On NapD, a chaperone from Lysobacter, this nanobody covered a face of beta strands and adjoining loops, where hydrophobic side chains lay among charged ones. Nothing was tested at the bench: all structures and effects on binding were model predictions.

Target sequence: MTAVAANAELHIASFVVQHRPEAALAMTAKIRESGDMELARAGEFRSIVLCECENQYAILDRIDALRAVPGVLNVALVYHHAEPREALKSPMPVAPALDANDHGVAP

Starting nanobody: DVQLQESGGGLVQAGGSLRLSCAASGSDLSNLLVGWWRQAPGKEREFVARILGGSRTYLADSVKGRFTISIDSAENTLALQMNRLKPEDTAVYYCFALEVMPYWGQGTQVTVSS

This is the structural model for those sequences.
């Protein structure tokens, strides 16, 4: 196993965000100001957000930032993949283990 | 659901070029993370290139300078232009899209002869 230097890692994640319709504008603004998130699908009560970050802790920060938007009810990490310089194996299910550690996120 | 169909694979001589296409339905590729992975016989699937949000691109070191990835928004297709092909580029190339969960195409064979 090659330890990937921090500058060679890339983390990709998808979030399902459950929210009230009123939260959509503020949530979208938060996503756009981050620089590393994209709104993949906008729904009235449920939206899909993609995140591309340099490490797993940045993913957690983005989840927390979305949770802080008034009217966001839940942010669930669904898929997570880290890419070192060498190819990683096929998609690891991102078990909700990152979300299941009692920080208040449930799928 | 996102459905993906690759095309454009084939046999090519070393030094040649090939263009892969991936047609998508079910979602707008411009909003997703989309790209290409490949798998050579006896090896694990490896990353080749991707685009996030239609603009942020990343290519594996082994293909930088030789491959270009792009999206045609009007046709909702993802393309991989492969130049200066080498025998080690021989693999099945899979189109990949992430919305909530990853979606994969069935793959297209690229064979580079020396």
């Amino acid at each position: 196993m090659t330890a990937v230097a921090a500058n060679a890692e890339l983390h990709i994640a998808s979030f399902v965000v459950q929210h009230r319709p009123e939260a959509a504008l503020a949530m979208t603004a938060k996503i756009r100001e981050s620089g590393d998130m994209e709104l993949a699908r906008a729904g009235e009560f449920r939206s899909i957000v993609l995140c591309e970050c340099e490490n797993q802790y940045a993913i957690l920060d983005r989840i927390d930032a979305l949770r802080a938007v008034p009217g966001v009810l839940n942010v669930a990490l669904v898929y997570h993949h880290a890419e070192p310089r060498e190819a990683l194996k096929s998609p690891m299910p991102v078990a909700p283990a990152l979300d299941a550690n009692d920080h208040g996120v449930a799928p | 659901d996102v459905q993906l169909q690759e095309s454009g694979g084939g046999l090519v001589q070393a030094g040649g070029s090939l263009r892969l296409s991936c047609a998508a339905s079910g979602s707008d590729l411009s909003n997703l993370l989309v790209g290409w992975w490949r798998q050579a016989p006896g090896k694990e699937r490896e990353f080749v290139a991707r685009i996030l949000g239609g603009s942020r691109t990343y290519l594996a070191d082994s293909v930088k300078g030789r491959f270009t990835i792009s999206i045609d928004s009007a046709e909702n297709t993802l393309a991989l232009q492969m130049n200066r092909l080498k025998p080690e580029d021989t693999a099945v190339y899979y189109c990949f899209a992430l919305e909530v969960m990853p979606y994969w195409g069935q793959g297209t064979q690229v064979t580079v002869s020396s």

Residues are numbered sequentially along each chain, without an antibody scheme. Each candidate was made from, and compared with, the best design up to that point, called the parent.

## Candidate 1

Swapping Leu33 to Tyr in CDR1 raised predicted affinity. Both side chains rested on target Ile12, but tyrosine added a hydrogen bond to target Glu83, while binder Arg50 lost touch with Ile12. A ring tipped with a hydroxyl probably suited this border between hydrophobic and acidic surface. This candidate became the parent.

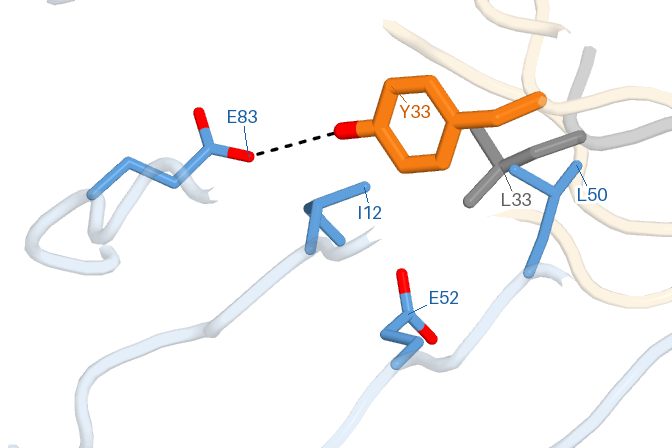
Leu33 to Tyr beside target Ile12, Leu50, Glu52 and Glu83, with the old side chain gray, the new one orange and target residues blue. Here and below, any dashes link polar atoms that lie close in one sampled model; the text counts only contacts that most of the models share.

## Candidate 2

With Arg50 to Lys in CDR2, the design ranked far worse and was dropped. Arginine had formed a salt bridge with target Glu52, and lysine reached both Glu52 and Glu83. However, the binder moved, and its Leu52 left target Leu50. Positive charge alone seemed insufficient, perhaps because arginine's broad, flat tip mattered too.

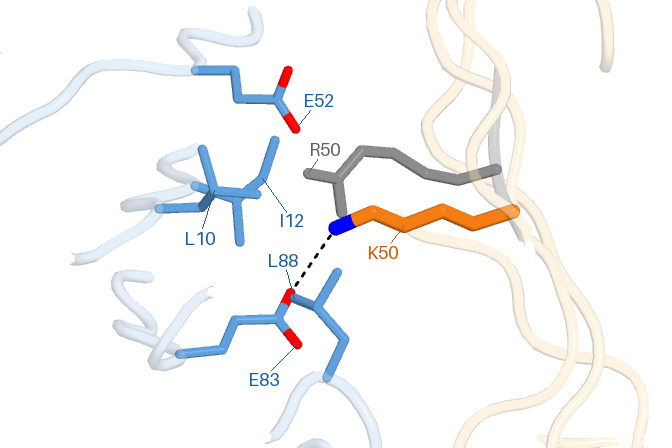
Arg50 to Lys near target Ile12, Glu52 and Glu83.

## Candidate 3

Arg50 to Glu and Leu52 to Val, both in CDR2, gave what was expected to be a much weaker binder, so the parent stayed. No reliable placement on the target emerged. In the parent, Arg50 paired with target Glu52, and Leu52 lay against target Glu38, Leu50 and Glu52. Charge repulsion and valine's shorter reach could both have contributed.

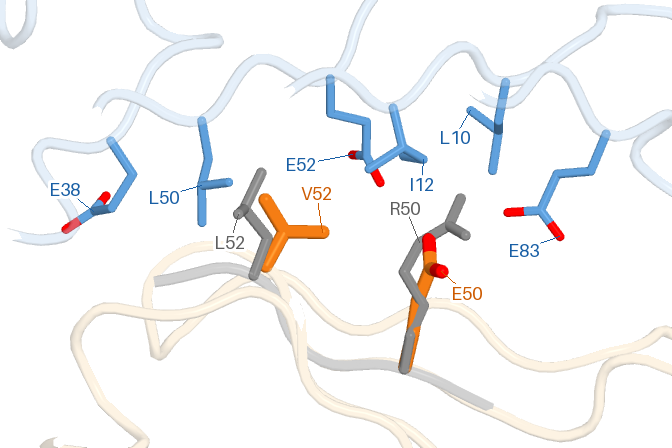
Arg50 to Glu and Leu52 to Val, laid onto the parent's pose, with target Glu38, Leu50, Glu52 and Glu83.

## Candidate 4

Predicted affinity fell sharply with Tyr33 to Leu in CDR1 and Leu98 to Gln in CDR3, and neither was kept. The binding arrangement became uncertain. The first swap removed the hydroxyl that bonded to target Glu83, and the second made polar a side chain that had nestled against target Ser14, Leu50 and Tyr79. Leu33 had been workable in the starting design, which cast suspicion on Gln98 without isolating it.

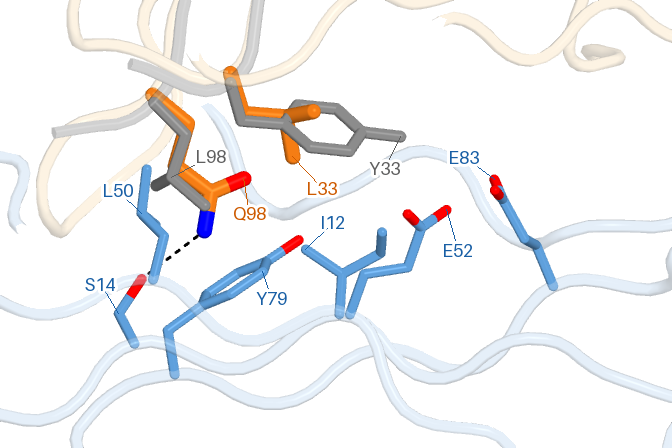
Tyr33 to Leu and Leu98 to Gln with target Ile12, Ser14, Leu50, Tyr79 and Glu83.

## Candidate 5

Tyr33 to Trp in CDR1, together with Pro102 to Glu in CDR3, ranked far worse and was discarded. Tryptophan touched target Ile12 and Leu50 but lacked tyrosine's bond to Glu83. Glutamate stayed against target Tyr79 and added a hydrogen bond to it. CDR3 settled differently, however: binder Glu99 took over the backbone hydrogen bond to target Ser14 from Val100, which also left target Val78. Either swap could have caused this.

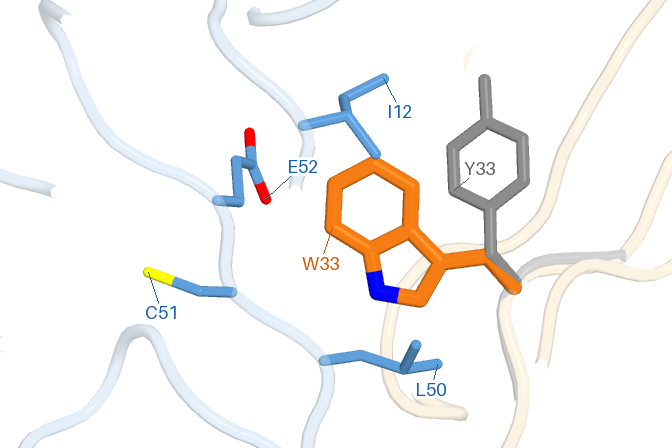
Tyr33 to Trp, with the parent laid onto the new pose, near target Ile12, Leu50 and Glu52.

## Candidate 6

Leu52 to Met in CDR2 and Val100 to Leu in CDR3 produced a design expected to be a stronger binder. Long, flexible methionine kept leucine's contacts with target Glu38, Leu50 and Glu52 and extended to Met37 and Cys51. Leu100, like valine, bonded through its backbone to target Ser14 and sat against Val16, Ile48 and Val78. In the adjusted pose, binder Tyr33 touched and hydrogen-bonded to target Glu52. Neither swap could be credited alone, and both passed into the new parent.

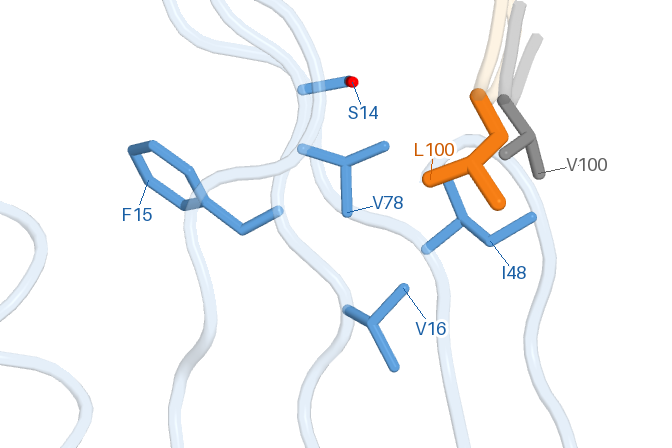
Val100 to Leu among target Ser14, Val16, Ile48 and Val78.

## Candidate 7

Changing Glu99 to Tyr in CDR3 lowered predicted affinity, leaving the parent in place. Glutamate had formed a salt bridge with target Arg41 and touched Ile48. With the binder slightly repositioned, tyrosine lay against Ala40, Arg41 and Ile48, but this wider contact apparently did not make up for the lost charge pair.

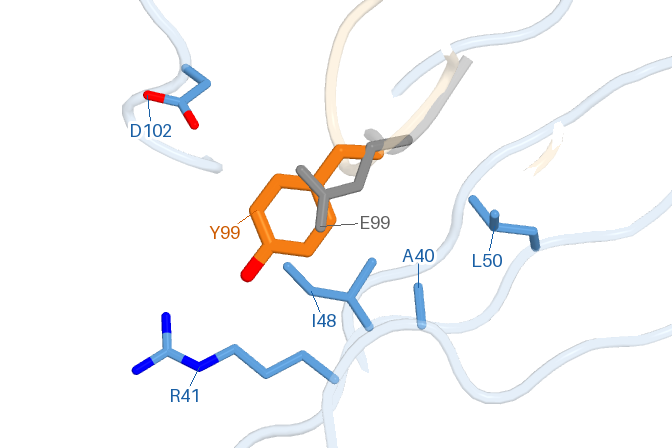
Glu99 to Tyr beside target Ala40, Arg41 and Ile48.

## Candidate 8

A candidate carrying Arg56 to Tyr in CDR2 and Phe96 to Val in CDR3 ranked worse and was set aside. Arginine had hydrogen-bonded to the backbone of target Gly35 and Met37 and formed a salt bridge with Glu38, whereas tyrosine found no lasting partner. Position 96 stayed off the target either way. As the binder moved, its Met101 met target Tyr79 and its Tyr33 lost the bond to target Glu52. Losing arginine's contacts was the likelier cause, though Val96 could have acted indirectly.

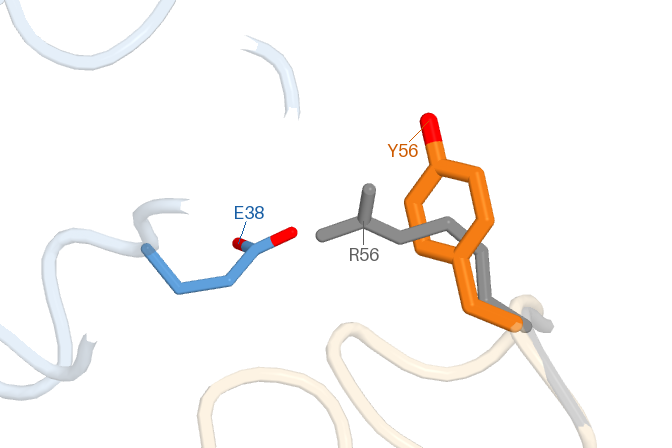
Arg56 to Tyr, with the parent laid onto the new pose, near target Glu38.

## Candidate 9

Arg50 to Glu in CDR2 plus Leu100 to Glu in CDR3 reduced predicted affinity, and the parent was retained. The nanobody bound in a different pose altogether. Glu50 paired with target Arg46, where arginine had paired with Glu52, and Glu100 lay on target Tyr79, away from Ser14 and the hydrophobic patch. The original site probably disfavored acids facing an acidic residue and a nonpolar surface.

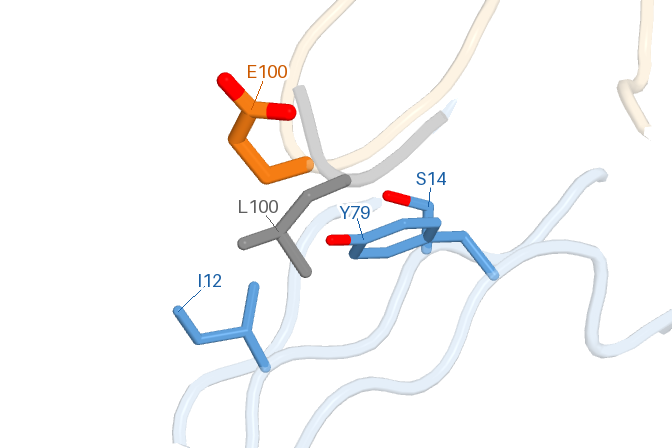
Leu100 to Glu, with the parent laid onto the new pose, near target Ile12, Ser14 and Tyr79.

## Candidate 10

Met52 to Leu in CDR2, combined with Leu98 to Trp in CDR3, was expected to be a far weaker binder and went no further. Of methionine's target contacts, leucine held only Glu38. Tryptophan kept target Tyr79 but traded Leu50 for Ile12 and His81, and binder framework Trp37 moved against target Ser90 and Pro91. Since Leu52 had served in earlier parents, the bulky Trp98 may have displaced the binder, although the swaps were not separated.

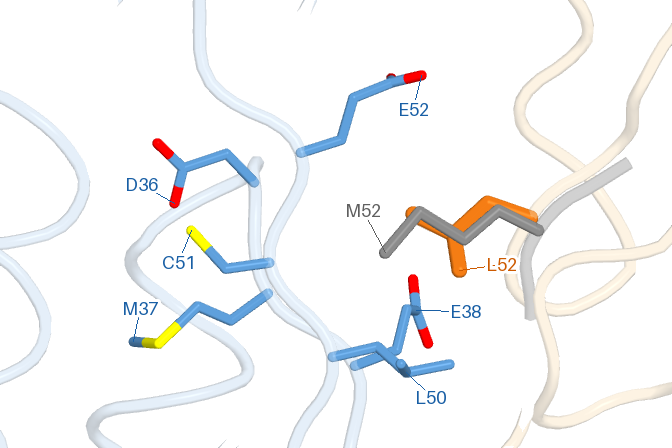
Met52 to Leu with target Met37, Glu38, Leu50, Cys51 and Glu52.

## Candidate 11

Tyr33 to Trp in CDR1, this time alone, left predicted affinity about the same, and the parent kept tyrosine. Tryptophan preserved the contact with target Ile12 and the hydrogen bond to Glu52, suggesting that either aromatic hydrogen-bond donor could serve. This pointed to Glu102 as the trouble in candidate 5, though that parent differed.

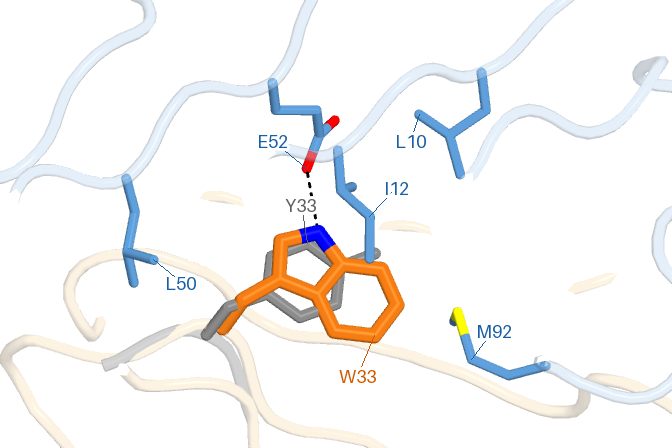
Tyr33 to Trp beside target Ile12, Leu50 and Glu52.

## Candidate 12

After Pro102 to Trp in CDR3, the design ranked far worse and was abandoned. Tryptophan touched target Tyr79, as proline had, and also hydrogen-bonded to it, but the interface rearranged. Binder Leu32 replaced Leu98 against target Leu50, binder Arg56 switched from target Glu38 to Glu52, and the backbone bond to target Ser14 passed from binder Leu100 to Glu99. That last change echoed candidate 5, suggesting that proline's rigid ring held CDR3 in position.

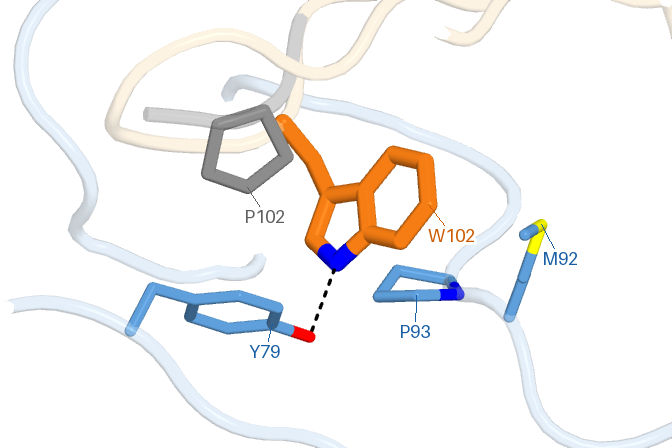
Pro102 to Trp near target Tyr79, Met92 and Pro93.

## Candidate 13

Predicted affinity fell with Leu100 to Phe in CDR3, so leucine stayed. Phenylalanine retained the backbone bond to target Ser14 and the contacts with Ile48 and Val78, but lost Val16 as the binder shifted. A flat ring seemed to fit this patch less well than a branched aliphatic side chain.

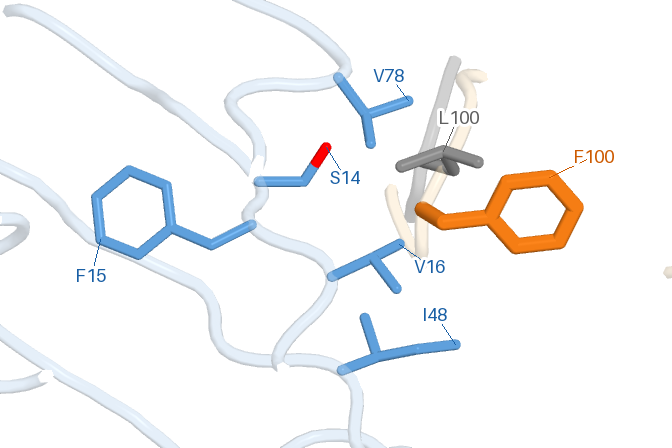
Leu100 to Phe among target Ser14, Val16, Ile48 and Val78.

## Candidate 14

Leu59 to Phe in CDR2 and Pro102 to Thr in CDR3 made for a design expected to be a weaker binder, and it was not adopted. Neither residue at position 59 engaged the target consistently. Threonine kept proline's contact with target Tyr79, but the binder moved and its Tyr33 let go of target Glu52. A looser CDR3 was plausible, though an indirect effect of Phe59 remained possible.

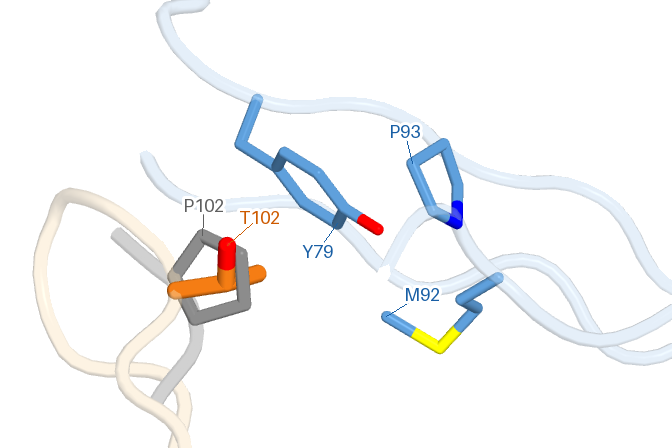
Pro102 to Thr near target Tyr79, Met92 and Pro93.

## Candidate 15

Paired CDR3 swaps, Leu100 to Phe and Pro102 to Leu, ranked far worse, and the parent stood. Phe100 held only target Ile48, losing Ser14, Val16 and Val78, while Leu102 merely grazed target Tyr79. Binder Glu99 again took the backbone bond to Ser14. The decline exceeded that from Phe100 alone, implying a further cost for removing proline.

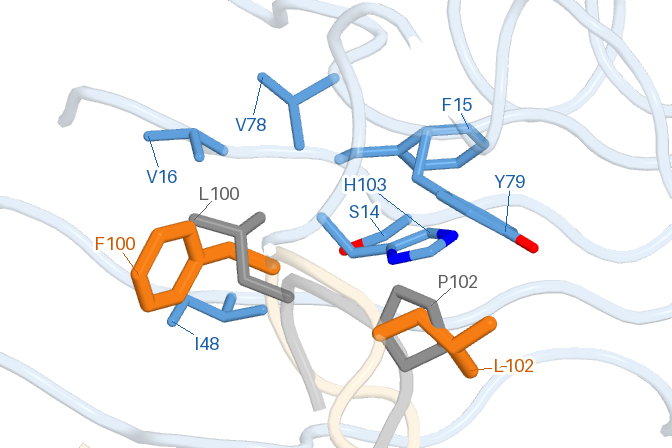
Leu100 to Phe and Pro102 to Leu with target Ser14, Val16, Ile48, Val78 and Tyr79.

## Candidate 16

With Arg56 to Lys and Tyr58 to Leu, both in CDR2, predicted affinity rose. Lysine kept the salt bridge with target Glu38 and the hydrogen bond to the Gly35 backbone, giving up the one to Met37. In the shifted pose, Leu58 met target Leu10, whereas the parent's tyrosine had no persistent partner. That hydrophobic contact may have helped, but the swaps were only assessed together. This became the parent.

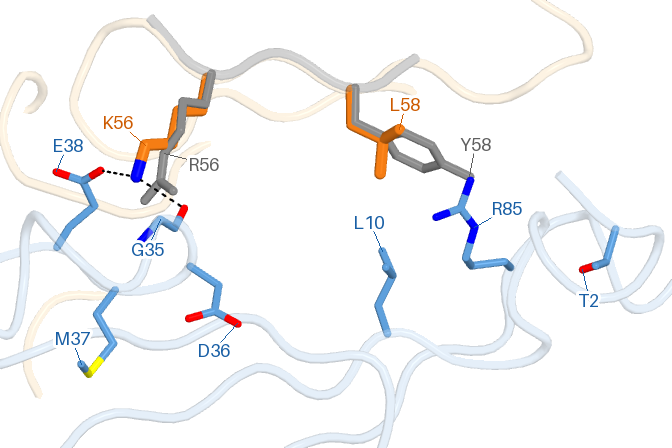
Arg56 to Lys and Tyr58 to Leu with target Leu10, Gly35, Met37 and Glu38.

## Candidate 17

Tyr33 to Lys in CDR1, with Leu58 to Ile in CDR2, ranked far worse and was rejected. Lysine still touched target Ile12 and replaced tyrosine's hydrogen bond to Glu52 with a salt bridge, but Ile58 met target Leu88 instead of Leu10. Binder Glu46, Phe47 and Asp61 came against target Pro91, Leu88 and Lys89, respectively, while binder Met52 left target Met37. Losing the ring or altering the branching at 58 could have prompted this movement.

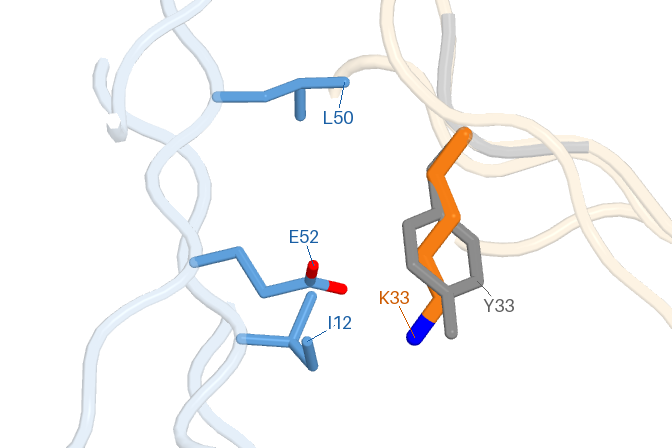
Tyr33 to Lys, with the parent laid onto the new pose, near target Ile12, Leu50 and Glu52.

## Candidate 18

The single CDR2 swap Lys56 to Tyr lowered predicted affinity and was not kept. The binder shifted, and tyrosine formed nothing stable in place of lysine's bonds to target Gly35 and Glu38. As candidate 8 had suggested, this acidic edge appeared to favor a long, positively charged side chain.

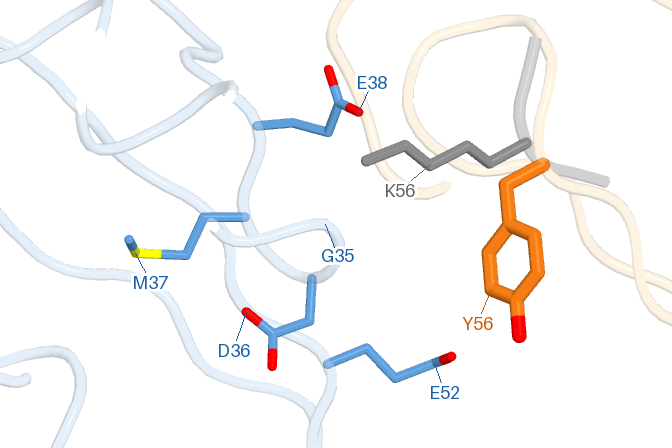
Lys56 to Tyr beside target Gly35, Asp36 and Glu38.

## Candidate 19

Tyr33 to Gly in CDR1 and Leu98 to Ile in CDR3 yielded what was expected to be a much weaker binder, so the parent remained. Glycine lost target Ile12 and Glu52 and only brushed Leu50. Isoleucine kept target Tyr79 but lost Ser14 and Leu50. Binder Phe47, Glu99 and Met101 settled against target Leu88, Arg41 and Tyr79, respectively, while binder Met52 left target Met37. Both swaps thinned the central packing, and either may have driven the decline.

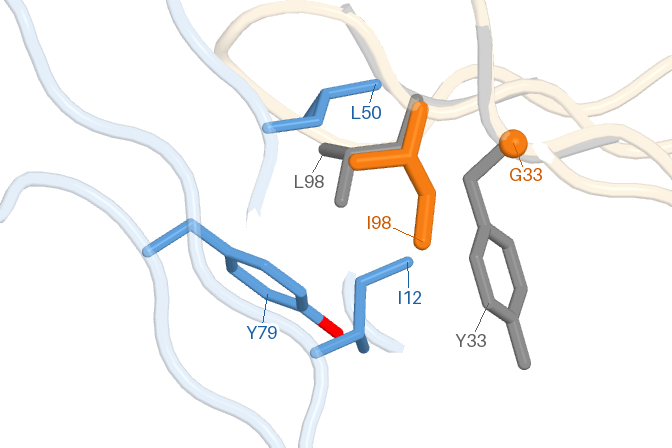
Tyr33 to Gly and Leu98 to Ile, with the parent laid onto the new pose, near target Ile12, Leu50 and Tyr79.

## The resulting design

Candidate 16 was the best overall, ranking far better than the starting nanobody, with a confidently predicted interface. It carried Leu33 to Tyr, Leu52 to Met, Arg56 to Lys, Tyr58 to Leu and Val100 to Leu.

Final nanobody: DVQLQESGGGLVQAGGSLRLSCAASGSDLSNLYVGWWRQAPGKEREFVARIMGGSKTLLADSVKGRFTISIDSAENTLALQMNRLKPEDTAVYYCFALELMPYWGQGTQVTVSS

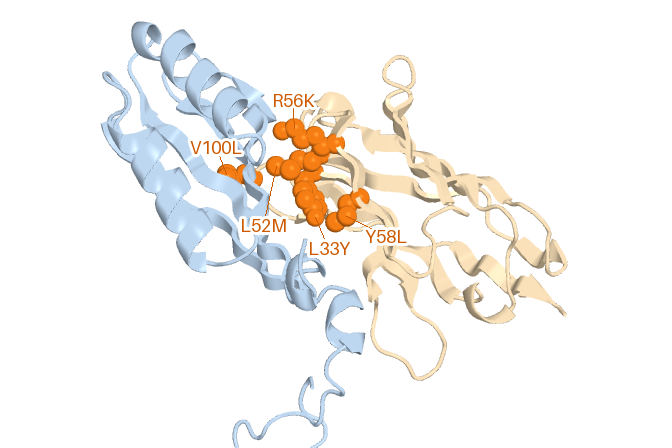
The whole final complex, with the target pale blue, the binder pale orange and side chains that differ from the start as orange spheres.

## What the predictions favored

On the acidic side of the site, the predictions favored an aromatic hydrogen-bond donor at binder position 33, over target Ile12 and Glu52. They also favored arginine specifically at 50, paired with Glu52, and lysine or arginine at 56, facing target Glu38 and the Gly35 backbone. Binder Met52, spanning target Met37 and Leu50, and binder Leu58, against target Leu10, each arrived in a successful pair of swaps, so their individual value was less certain.

In CDR3, the preferred arrangement had Leu98 against target Leu50 and Tyr79, Glu99 paired with target Arg41, and Pro102 beside Tyr79. Position 100 favored a branched aliphatic residue on target Val16, Ile48 and Val78, with its backbone bonded to Ser14.

The predictions argued against lysine or an acid at binder position 50, tyrosine at 56 or 99, and phenylalanine at 100. Every candidate that replaced Leu98 or Pro102 also ranked worse, though Leu98 was never changed alone. A new salt bridge or hydrogen bond was generally a poor trade when it came with a disturbed fit elsewhere.